Engineer: What surface does this 65-residue minibinder cover on its target, a DUF386 domain-containing protein from Ignavibacteria?

Target sequence: MIFDNLKNAHLYFSLGEKIQKALTYLQTTNFSTVEPGTYDIDGTDVYAIVSEYNTKPLSSGRWEAHKKYIDVQYVFEGKEKIGFTESKKVMLLEEYDNRKDVAIYKGEGHFLNAEENHFFIFFPTDIHMPGIAINIPKAVKKVVVKVSTDFIEPQEEAMQEVEQVEETPPQLEETPPQAEESSSQVSE

Starting binder: RDFTIRVEERGDRLAFFLDDPSDYLVAEVTVRDGEYDIDLYPLARLTAAEVRQIRAAVEEILRAR

Predicted starting complex, target first:
């Protein structure tokens, strides 16, 4: 999990081109004129969801994680608490649903105040709870940039299947889950 | 895309689905005493126009209550 001020976004560009696109989009967009909805940054690989809502009490919150996408969460206007935790502190409540890209958990965690000009990065292993009221419910405008974890076939070097299957090396745990290629469900 | 929706009302919650064989959940709405919050399902990738259509449907339902 990463939590930092957007002025420091350049410190995280080495995480990859998709993360750089997400953070650059946040740095260069005036969200005051952007309506709630979904906006493509790089097709289905990087896209933003702009939302407006009231924060909710902790009792209404749910712990969630994603497999197909990394979350870059940015509070443009207003304030909320965002919870984060690790798998050993929670129990799976609802199994991963690949149609929604979400698994739901029950348990405990830590909370940080997400204020203006700050962002979070939640990787697939980061179990998080967004949208929680600090005191009483308050209006927020939130931007979530979804960054695909799809295994992108590296150019030539990775054309071979993982021939190192029988030997050593680094595991594939950092490769994204095989995204089902839902080729035709997206319109427009 | 064709954006025809079906709504399911359960008290103070509204669930919005694509009205096609997929029956895909695209949004959930929580209603509280004259106010509402729309939770968009990320993989639905609703456009601003589609979100406005859902908002209009919510307001019509609330007006009829």
């Amino acid at each position: 999990m990463i939590f930092d001020n957007l002025k420091n976004a350049h410190l995280y560009f080495s995480l990859g081109e998709k993360i750089q696109k997400a953070l650059t989009y946040l740095q260069t967009t005036n969200f005051s004129t952007v309506e709630p909805g979904t906006y493509d940054i790089d097709g289905t690989d990087v896209y933003a969801i702009v939302s407006e809502y009231n924060t909710k009490p902790l009792s209404s919150g749910r712990w969630e994680a994603h497999k197909k996408y990394i979350d870059v969460q940015y509070v443009f206007e207003g304030k909320e608490k965002i919870g984060f935790t690790e798998s050993k502190k929670v129990m799976l409540l609802e199994e991963y649903d690949n149609r929604k890209d979400v698994a739901i958990y029950k348990g405990e965690g830590h909370f940080l105040n997400a204020e203006e000009n700050h962002f979070f990065i939640f990787f697939p292993t980061d179990i998080h709870m967004p949208g929680i009221a600090i005191n009483i419910p308050k209006a927020v405008k939130k931007v979530v940039v979804k960054v695909s974890t799809d295994f992108i076939e590296p150019q030539e070097e990775a054309m071979q299947e993982v021939e190192q299957v029988e030997e050593t090396p680094p595991q594939l745990e950092e490769t994204p889950p095989q995204a089902e290629e839902s080729s035709s469900q997206v319109s427009e | 895309r064709d954006f025809t929706i079906r709504v399911e009302e359960r008290g103070d919650r509204l669930a919005f689905f694509l009205d096609d064989p997929s029956d895909y959940l695209v949004a959930e709405v929580t209603v509280r005493d004259g106010e509402y919050d729309i939770d968009l399902y990320p993989l639905a990738r609703l456009t601003a126009a589609e979100v406005r259509q859902i908002r209009a449907a919510v307001e019509e339902i609330l007006r009829a209550r």

Analyst: It covers a set of strands bearing target T38, D40, Y47, I49, Y53 and N54, and a loop bearing R99 and K100. The binder meets them mainly with its fourth strand, the following loop and its helix. Every structure and outcome here is computed, and none comes from measurement.

Engineer: Each step mutates the best design so far, the parent sequence. What does E60R do?

Analyst: Predicted binding is essentially unchanged, so E60 stays. This binder helix position makes no lasting target contact with either side chain, which probably explains why reversing its charge matters little.

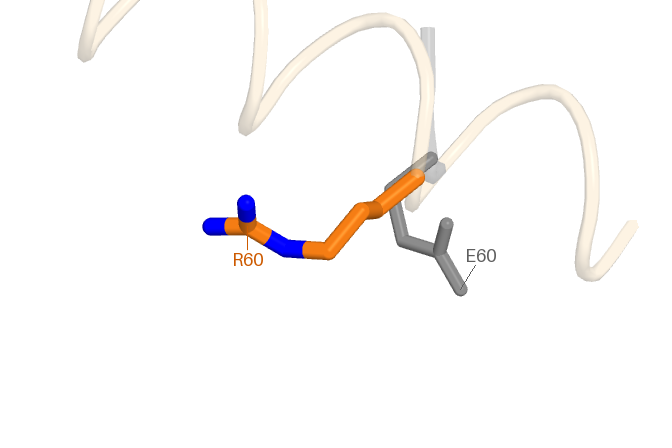
E60R is shown with the old side chain gray and the new one orange; target residues, otherwise blue, are too distant to appear. These views use one predicted model apiece and draw its polar contacts as dashes; the discussion ignores those that don't recur across predictions.

Engineer: What about D2E, Y24L and A44G, all in loops?

Analyst: That design ranks worse and is dropped. Binder Y24 lies against target R99 and hydrogen-bonds to its backbone, while leucine does neither. Binder positions 2 and 44 have no stable contacts before or after. The binder also shifts, losing hydrogen bonds to target N54 and Y47 and packing against I49, but no one mutation can be blamed.

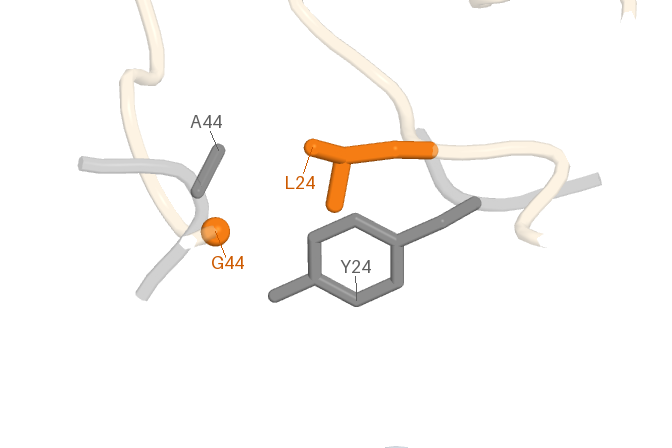
Y24L and A44G appear with the old binder overlaid on the new pose and no target residue near enough to draw.

Engineer: And Y24L combined with R10T and D37N?

Analyst: Predicted binding is improved, and all three enter the parent sequence. Binder position 10, in the first strand, has no stable target contact, and Y24L again gives up target R99. In the fourth strand, N37 rests against target Y53 and bonds to the N54 backbone, as aspartate did. Removing a charge beside an aromatic ring may help, but the pose shifts and the contacts do not explain the gain.

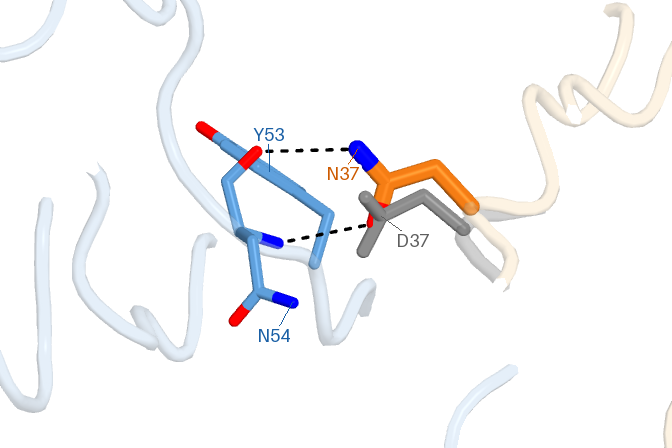
D37N is shown beside target Y53 and N54.

Engineer: How do L25R, Y41F, L46M and A48R fare?

Analyst: They rank far worse and are discarded. Binder loop positions 25 and 41 both lose touch with target K100, which an arginine might repel. Binder M46 keeps the backbone bonds to target T38, and R48 in the helix leans on target E35. The shifted binder gains contacts with target E52 and G37, but its R45 loses target G43 and T44. The cost could lie in several places.

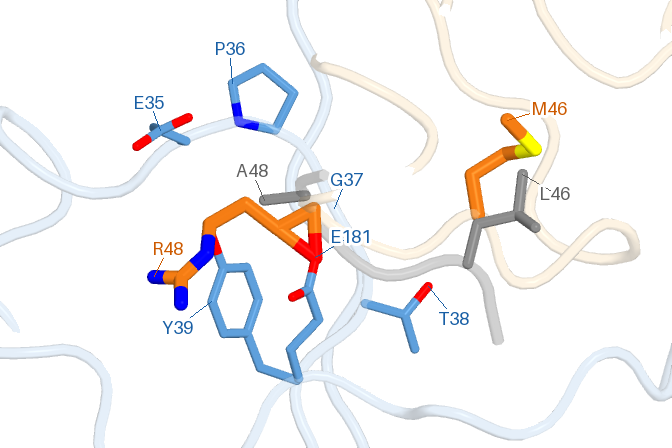
A48R and L46M are shown with target residues including E35, P36 and T38.

Engineer: What does N37E do alone?

Analyst: Predicted binding is much weaker, so N37 stays. Glutamate loses the hydrogen bond to the target N54 backbone and only grazes Y53 as the pose shifts. Aspartate carries the same charge and makes both contacts, so the extra length is the likelier problem.

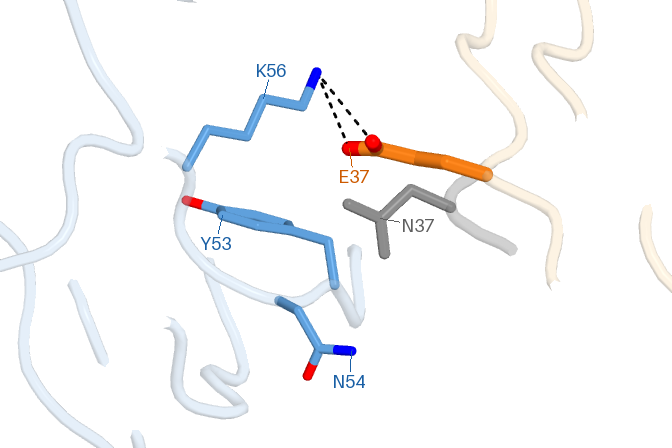
N37E is shown with target Y53, N54 and K56.

Engineer: And P42L, in the loop after the fourth strand?

Analyst: It ranks far worse and is rejected. Binder P42 nestles against target I49 and K146, with its backbone bonded to Y47. With leucine, the binder cannot be placed reliably, which suggests there is little room for a larger side chain.

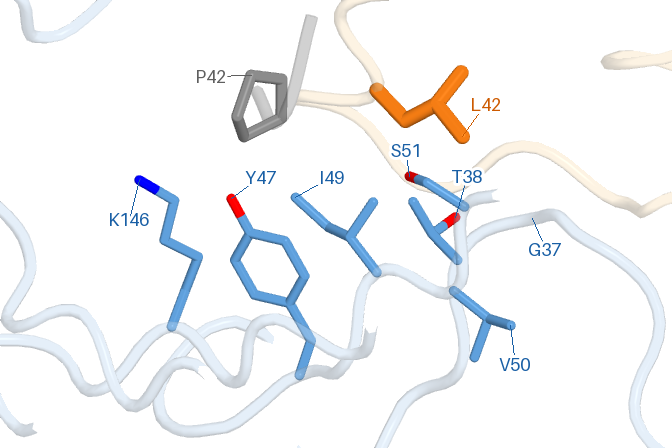
P42L is shown among target residues including Y47, I49 and K146.

Engineer: What happens with L25E, P42A, L43A and L46M?

Analyst: Predicted binding is about the same, and the parent sequence stands. Binder A42 still touches target I49 and K146, consistent with a site suited to small residues, and M46 keeps its backbone bonds to target T38. Binder A43 loses leucine's packing against target Y69, K100 and D101. Meanwhile, binder E25 forms a salt bridge with target K100, and the shifted pose adds packing against R99 and N54. Gains and losses may cancel.

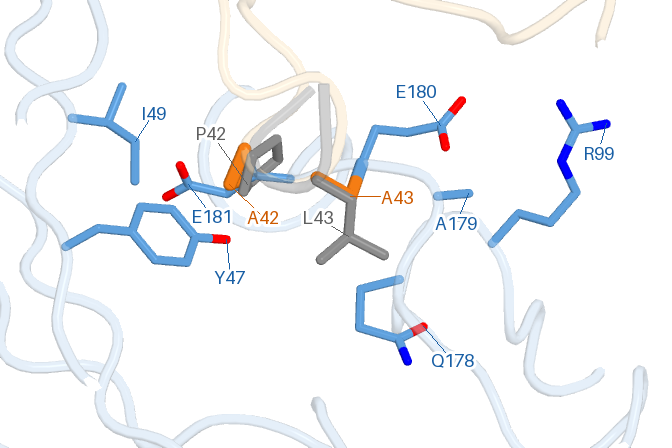
P42A and L43A are shown with target residues including Y47, I49 and R99.

Engineer: How about L40F, L43K and L46Q?

Analyst: Predicted binding is sharply reduced, and none is kept. In the parent sequence, binder L40 brushes target I49, binder L43 lies against target Y69, K100 and D101, and binder L46 bonds to target T38. The variant has no trustworthy placement. A lysine near target K100 could be repelled, though this step does not isolate it.

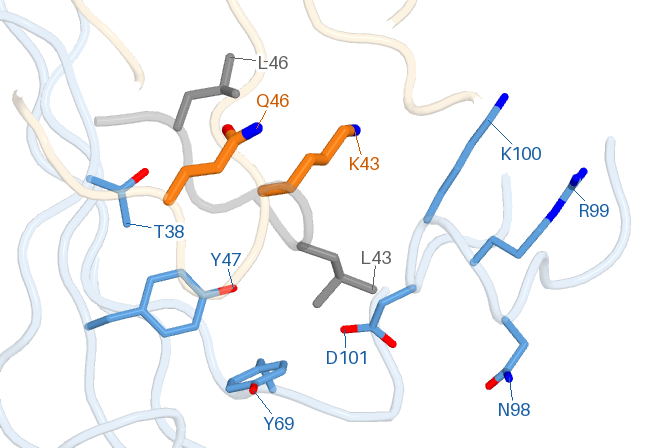
L43K and L46Q are overlaid on the earlier pose, near target T38, Y69 and K100.

Engineer: What does Y41Q do?

Analyst: Predicted binding is stronger, and Q41 joins the parent sequence. Both side chains rest against target K100, so that contact alone does not explain it. A slimmer, flexible polar residue may let this binder loop settle better, and the pose does shift.

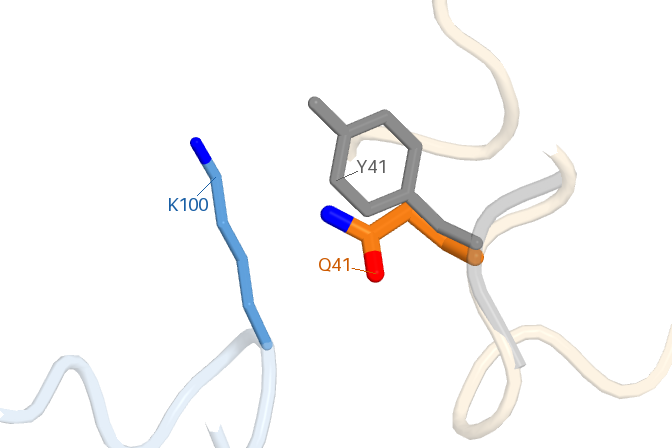
Y41Q is shown against target K100.

Engineer: And L40K, next door in the fourth strand?

Analyst: That ranks far worse, so leucine stays. In the current parent sequence, binder L40 touches S184 and V186 near the target's C-terminus and pairs backbones with Q185. Lysine instead lies against target E52 and Y53, in a different pose. Its positive charge may draw it toward that glutamate at the expense of the earlier arrangement.

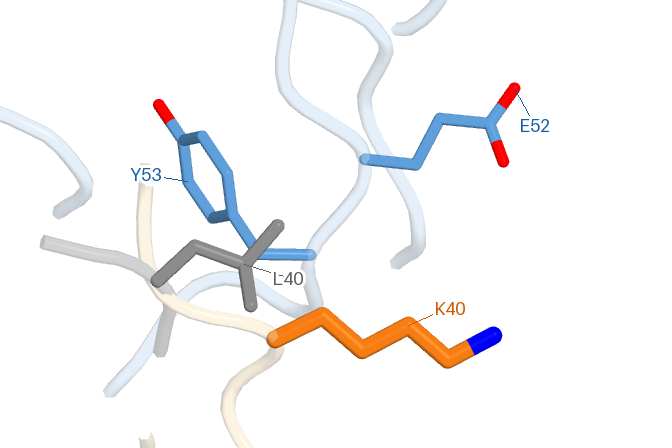
L40K appears by target E52 and Y53, with the old binder overlaid on the new pose.

Engineer: What comes of T30V, L40P, Q41N and V58T?

Analyst: The design ranks better and becomes the parent sequence. Binder N41 stays against target K100 and adds a hydrogen bond to the R99 backbone, perhaps because its shorter amide is better placed. Binder P40 leaves the target's tail and just brushes I49, while the shift brings binder A48 against target E35. Binder positions 30, in the third strand, and 58, in the helix, make no lasting contact. The new bond is a plausible contributor, but its effect is not isolated.

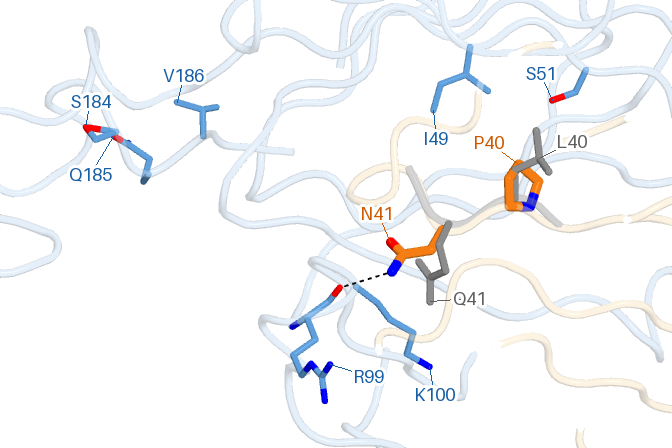
L40P and Q41N are shown with target residues including I49, R99, K100 and Q185.

Engineer: What about R45N, V51I and T58A?

Analyst: Predicted binding is far weaker, with no dependable pose, and they are dropped. Binder R45 reaches from the loop across target T38, T44 and Y47 and forms a salt bridge with D40. Asparagine lacks both the reach and the charge, making it a likely cause. However, V51I also enlarges a binder helix residue that touches target P36. Binder T58 has no stable contact to lose.

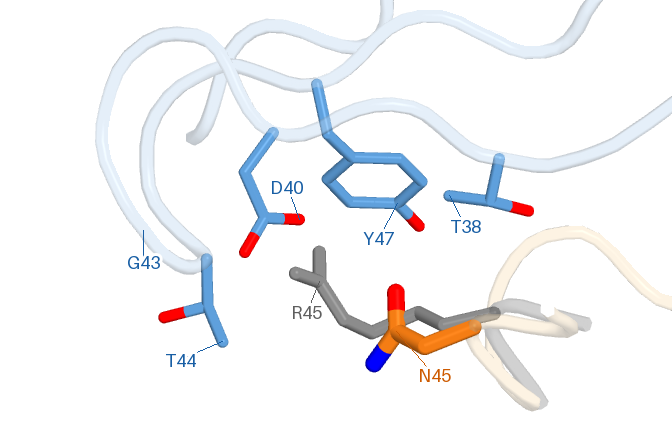
R45N is overlaid on the earlier pose, near target T38, D40, T44 and Y47.

Engineer: And F17Y, I38L, L43R and R45N?

Analyst: This step also ranks far worse and is set aside, its pose uncertain. Binder strand residues F17 and I38 hold no steady target contact, though they might support the fold. R45N again removes the charge that pairs with target D40, and L43R puts a positive charge where leucine meets target R99 and K100. Either could hurt.

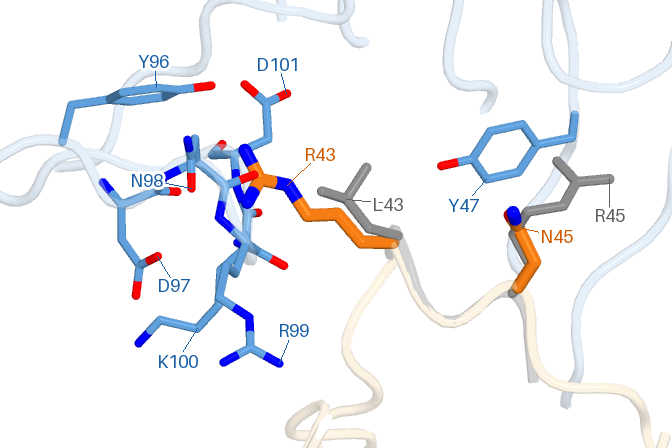
L43R and R45N are overlaid on the earlier pose, near target Y47, R99, K100 and D101.

Engineer: How do E35Y, N37T, P42E and R45V compare?

Analyst: Predicted binding is greatly reduced, so the parent sequence holds. All four alter contact residues: binder E35 and N37 hydrogen-bond to target N54, binder P42 fits against target I49, and binder R45 pairs with target D40. No reliable pose emerges, and the effects cannot be separated.

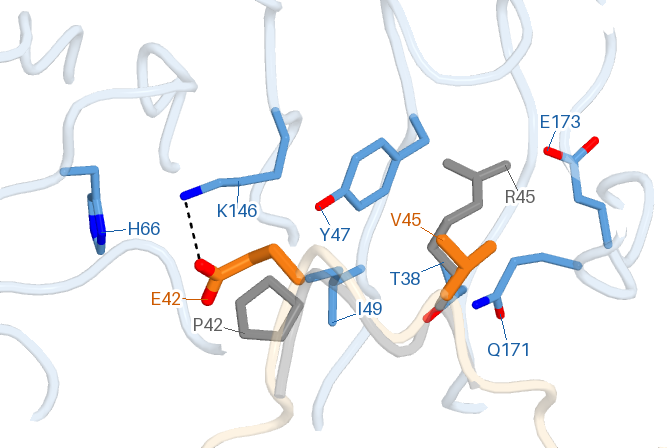
P42E and R45V are shown with target residues including T38, Y47, I49 and K146.

Engineer: What about D2R, E35R, N37E and L43R?

Analyst: They rank far worse and are not kept, and the binder's placement is again doubtful. N37E is already costly alone in an earlier parent sequence. E35R replaces the binder's other partner for target N54, and L43R may be repelled by the target's basic loop residues. Binder D2 has no regular partner on the target.

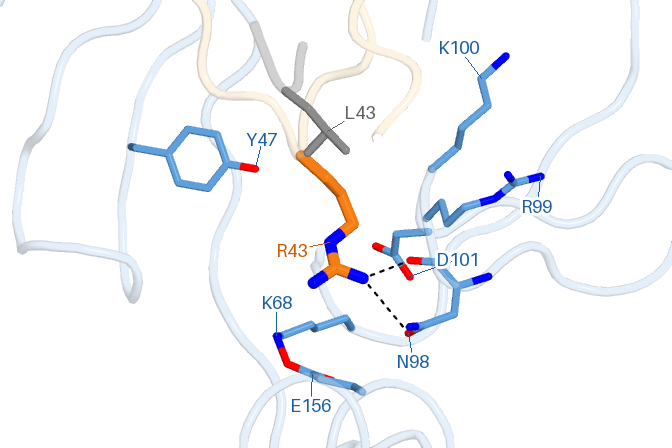
L43R is shown with target residues including R99, K100 and D101.

Engineer: And R32E, N37D, P40L and R52A?

Analyst: Predicted binding is weaker, and these are dropped too. R52A removes the binder helix's salt bridge to target E35, and R32E, in the third strand, ends a faint contact with target P57 and S60. Binder D37 and L40 keep their predecessors' contacts. As the pose shifts, binder E35 loses target N54, and binder A48 loses target E35. The missing salt bridge may matter, but it is one of several losses.

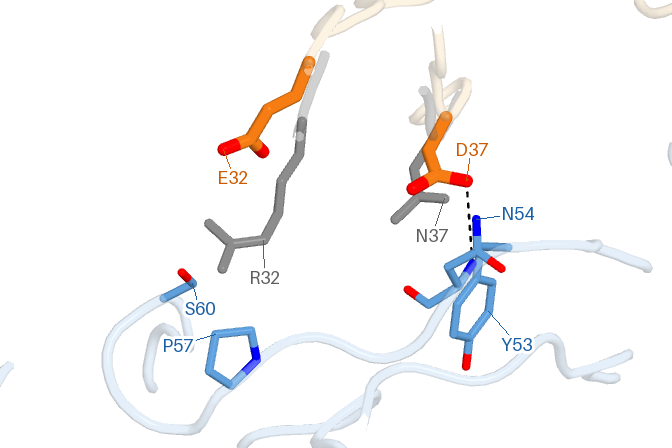
N37D and R32E are shown with target Y53, N54, P57 and S60.

Engineer: Which design is best overall?

Analyst: The one carrying R10T, Y24L, T30V, D37N, L40P, Y41N and V58T relative to the start. It ranks far better than the starting design, and its interface is predicted with confidence.

Final binder: RDFTIRVEETGDRLAFFLDDPSDLLVAEVVVRDGEYNIDPNPLARLTAAEVRQIRAATEEILRAR

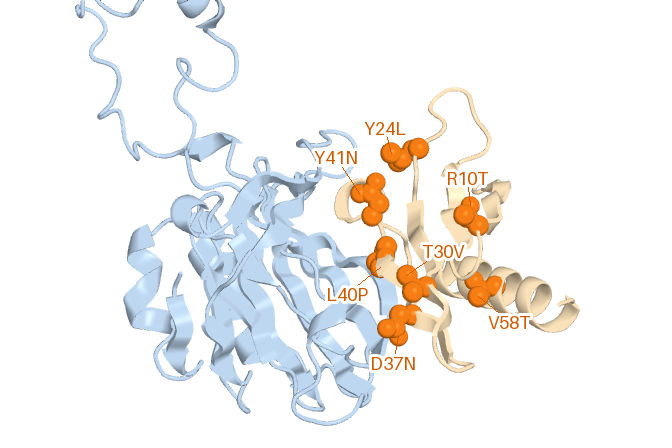
The whole final complex shows the target in pale blue and the binder in pale orange, with side chains that differ from the start as orange spheres.

Engineer: So what does this target want from a binder?

Analyst: The predictions favor short hydrogen-bonding side chains at binder positions 37 and 41, where asparagines reach the backbones of target N54 and R99. They favor a compact residue at 42, against target I49 and K146. The best design also keeps leucine at 43 against the target loop, arginine at 45 for target D40, and backbone bonds from 46 to target T38. Around these, binder E35 bonds to target N54, binder V51 covers target P36, and binder R52 pairs with target E35, though none of these retained residues is tested alone.

The clearest things to avoid are glutamate at binder position 37, lysine at 40 and leucine at 42, each of which greatly weakens predicted binding by itself. A positive charge at 43 and the loss of arginine at 45 also look unfavorable, but that evidence comes only from combined mutations.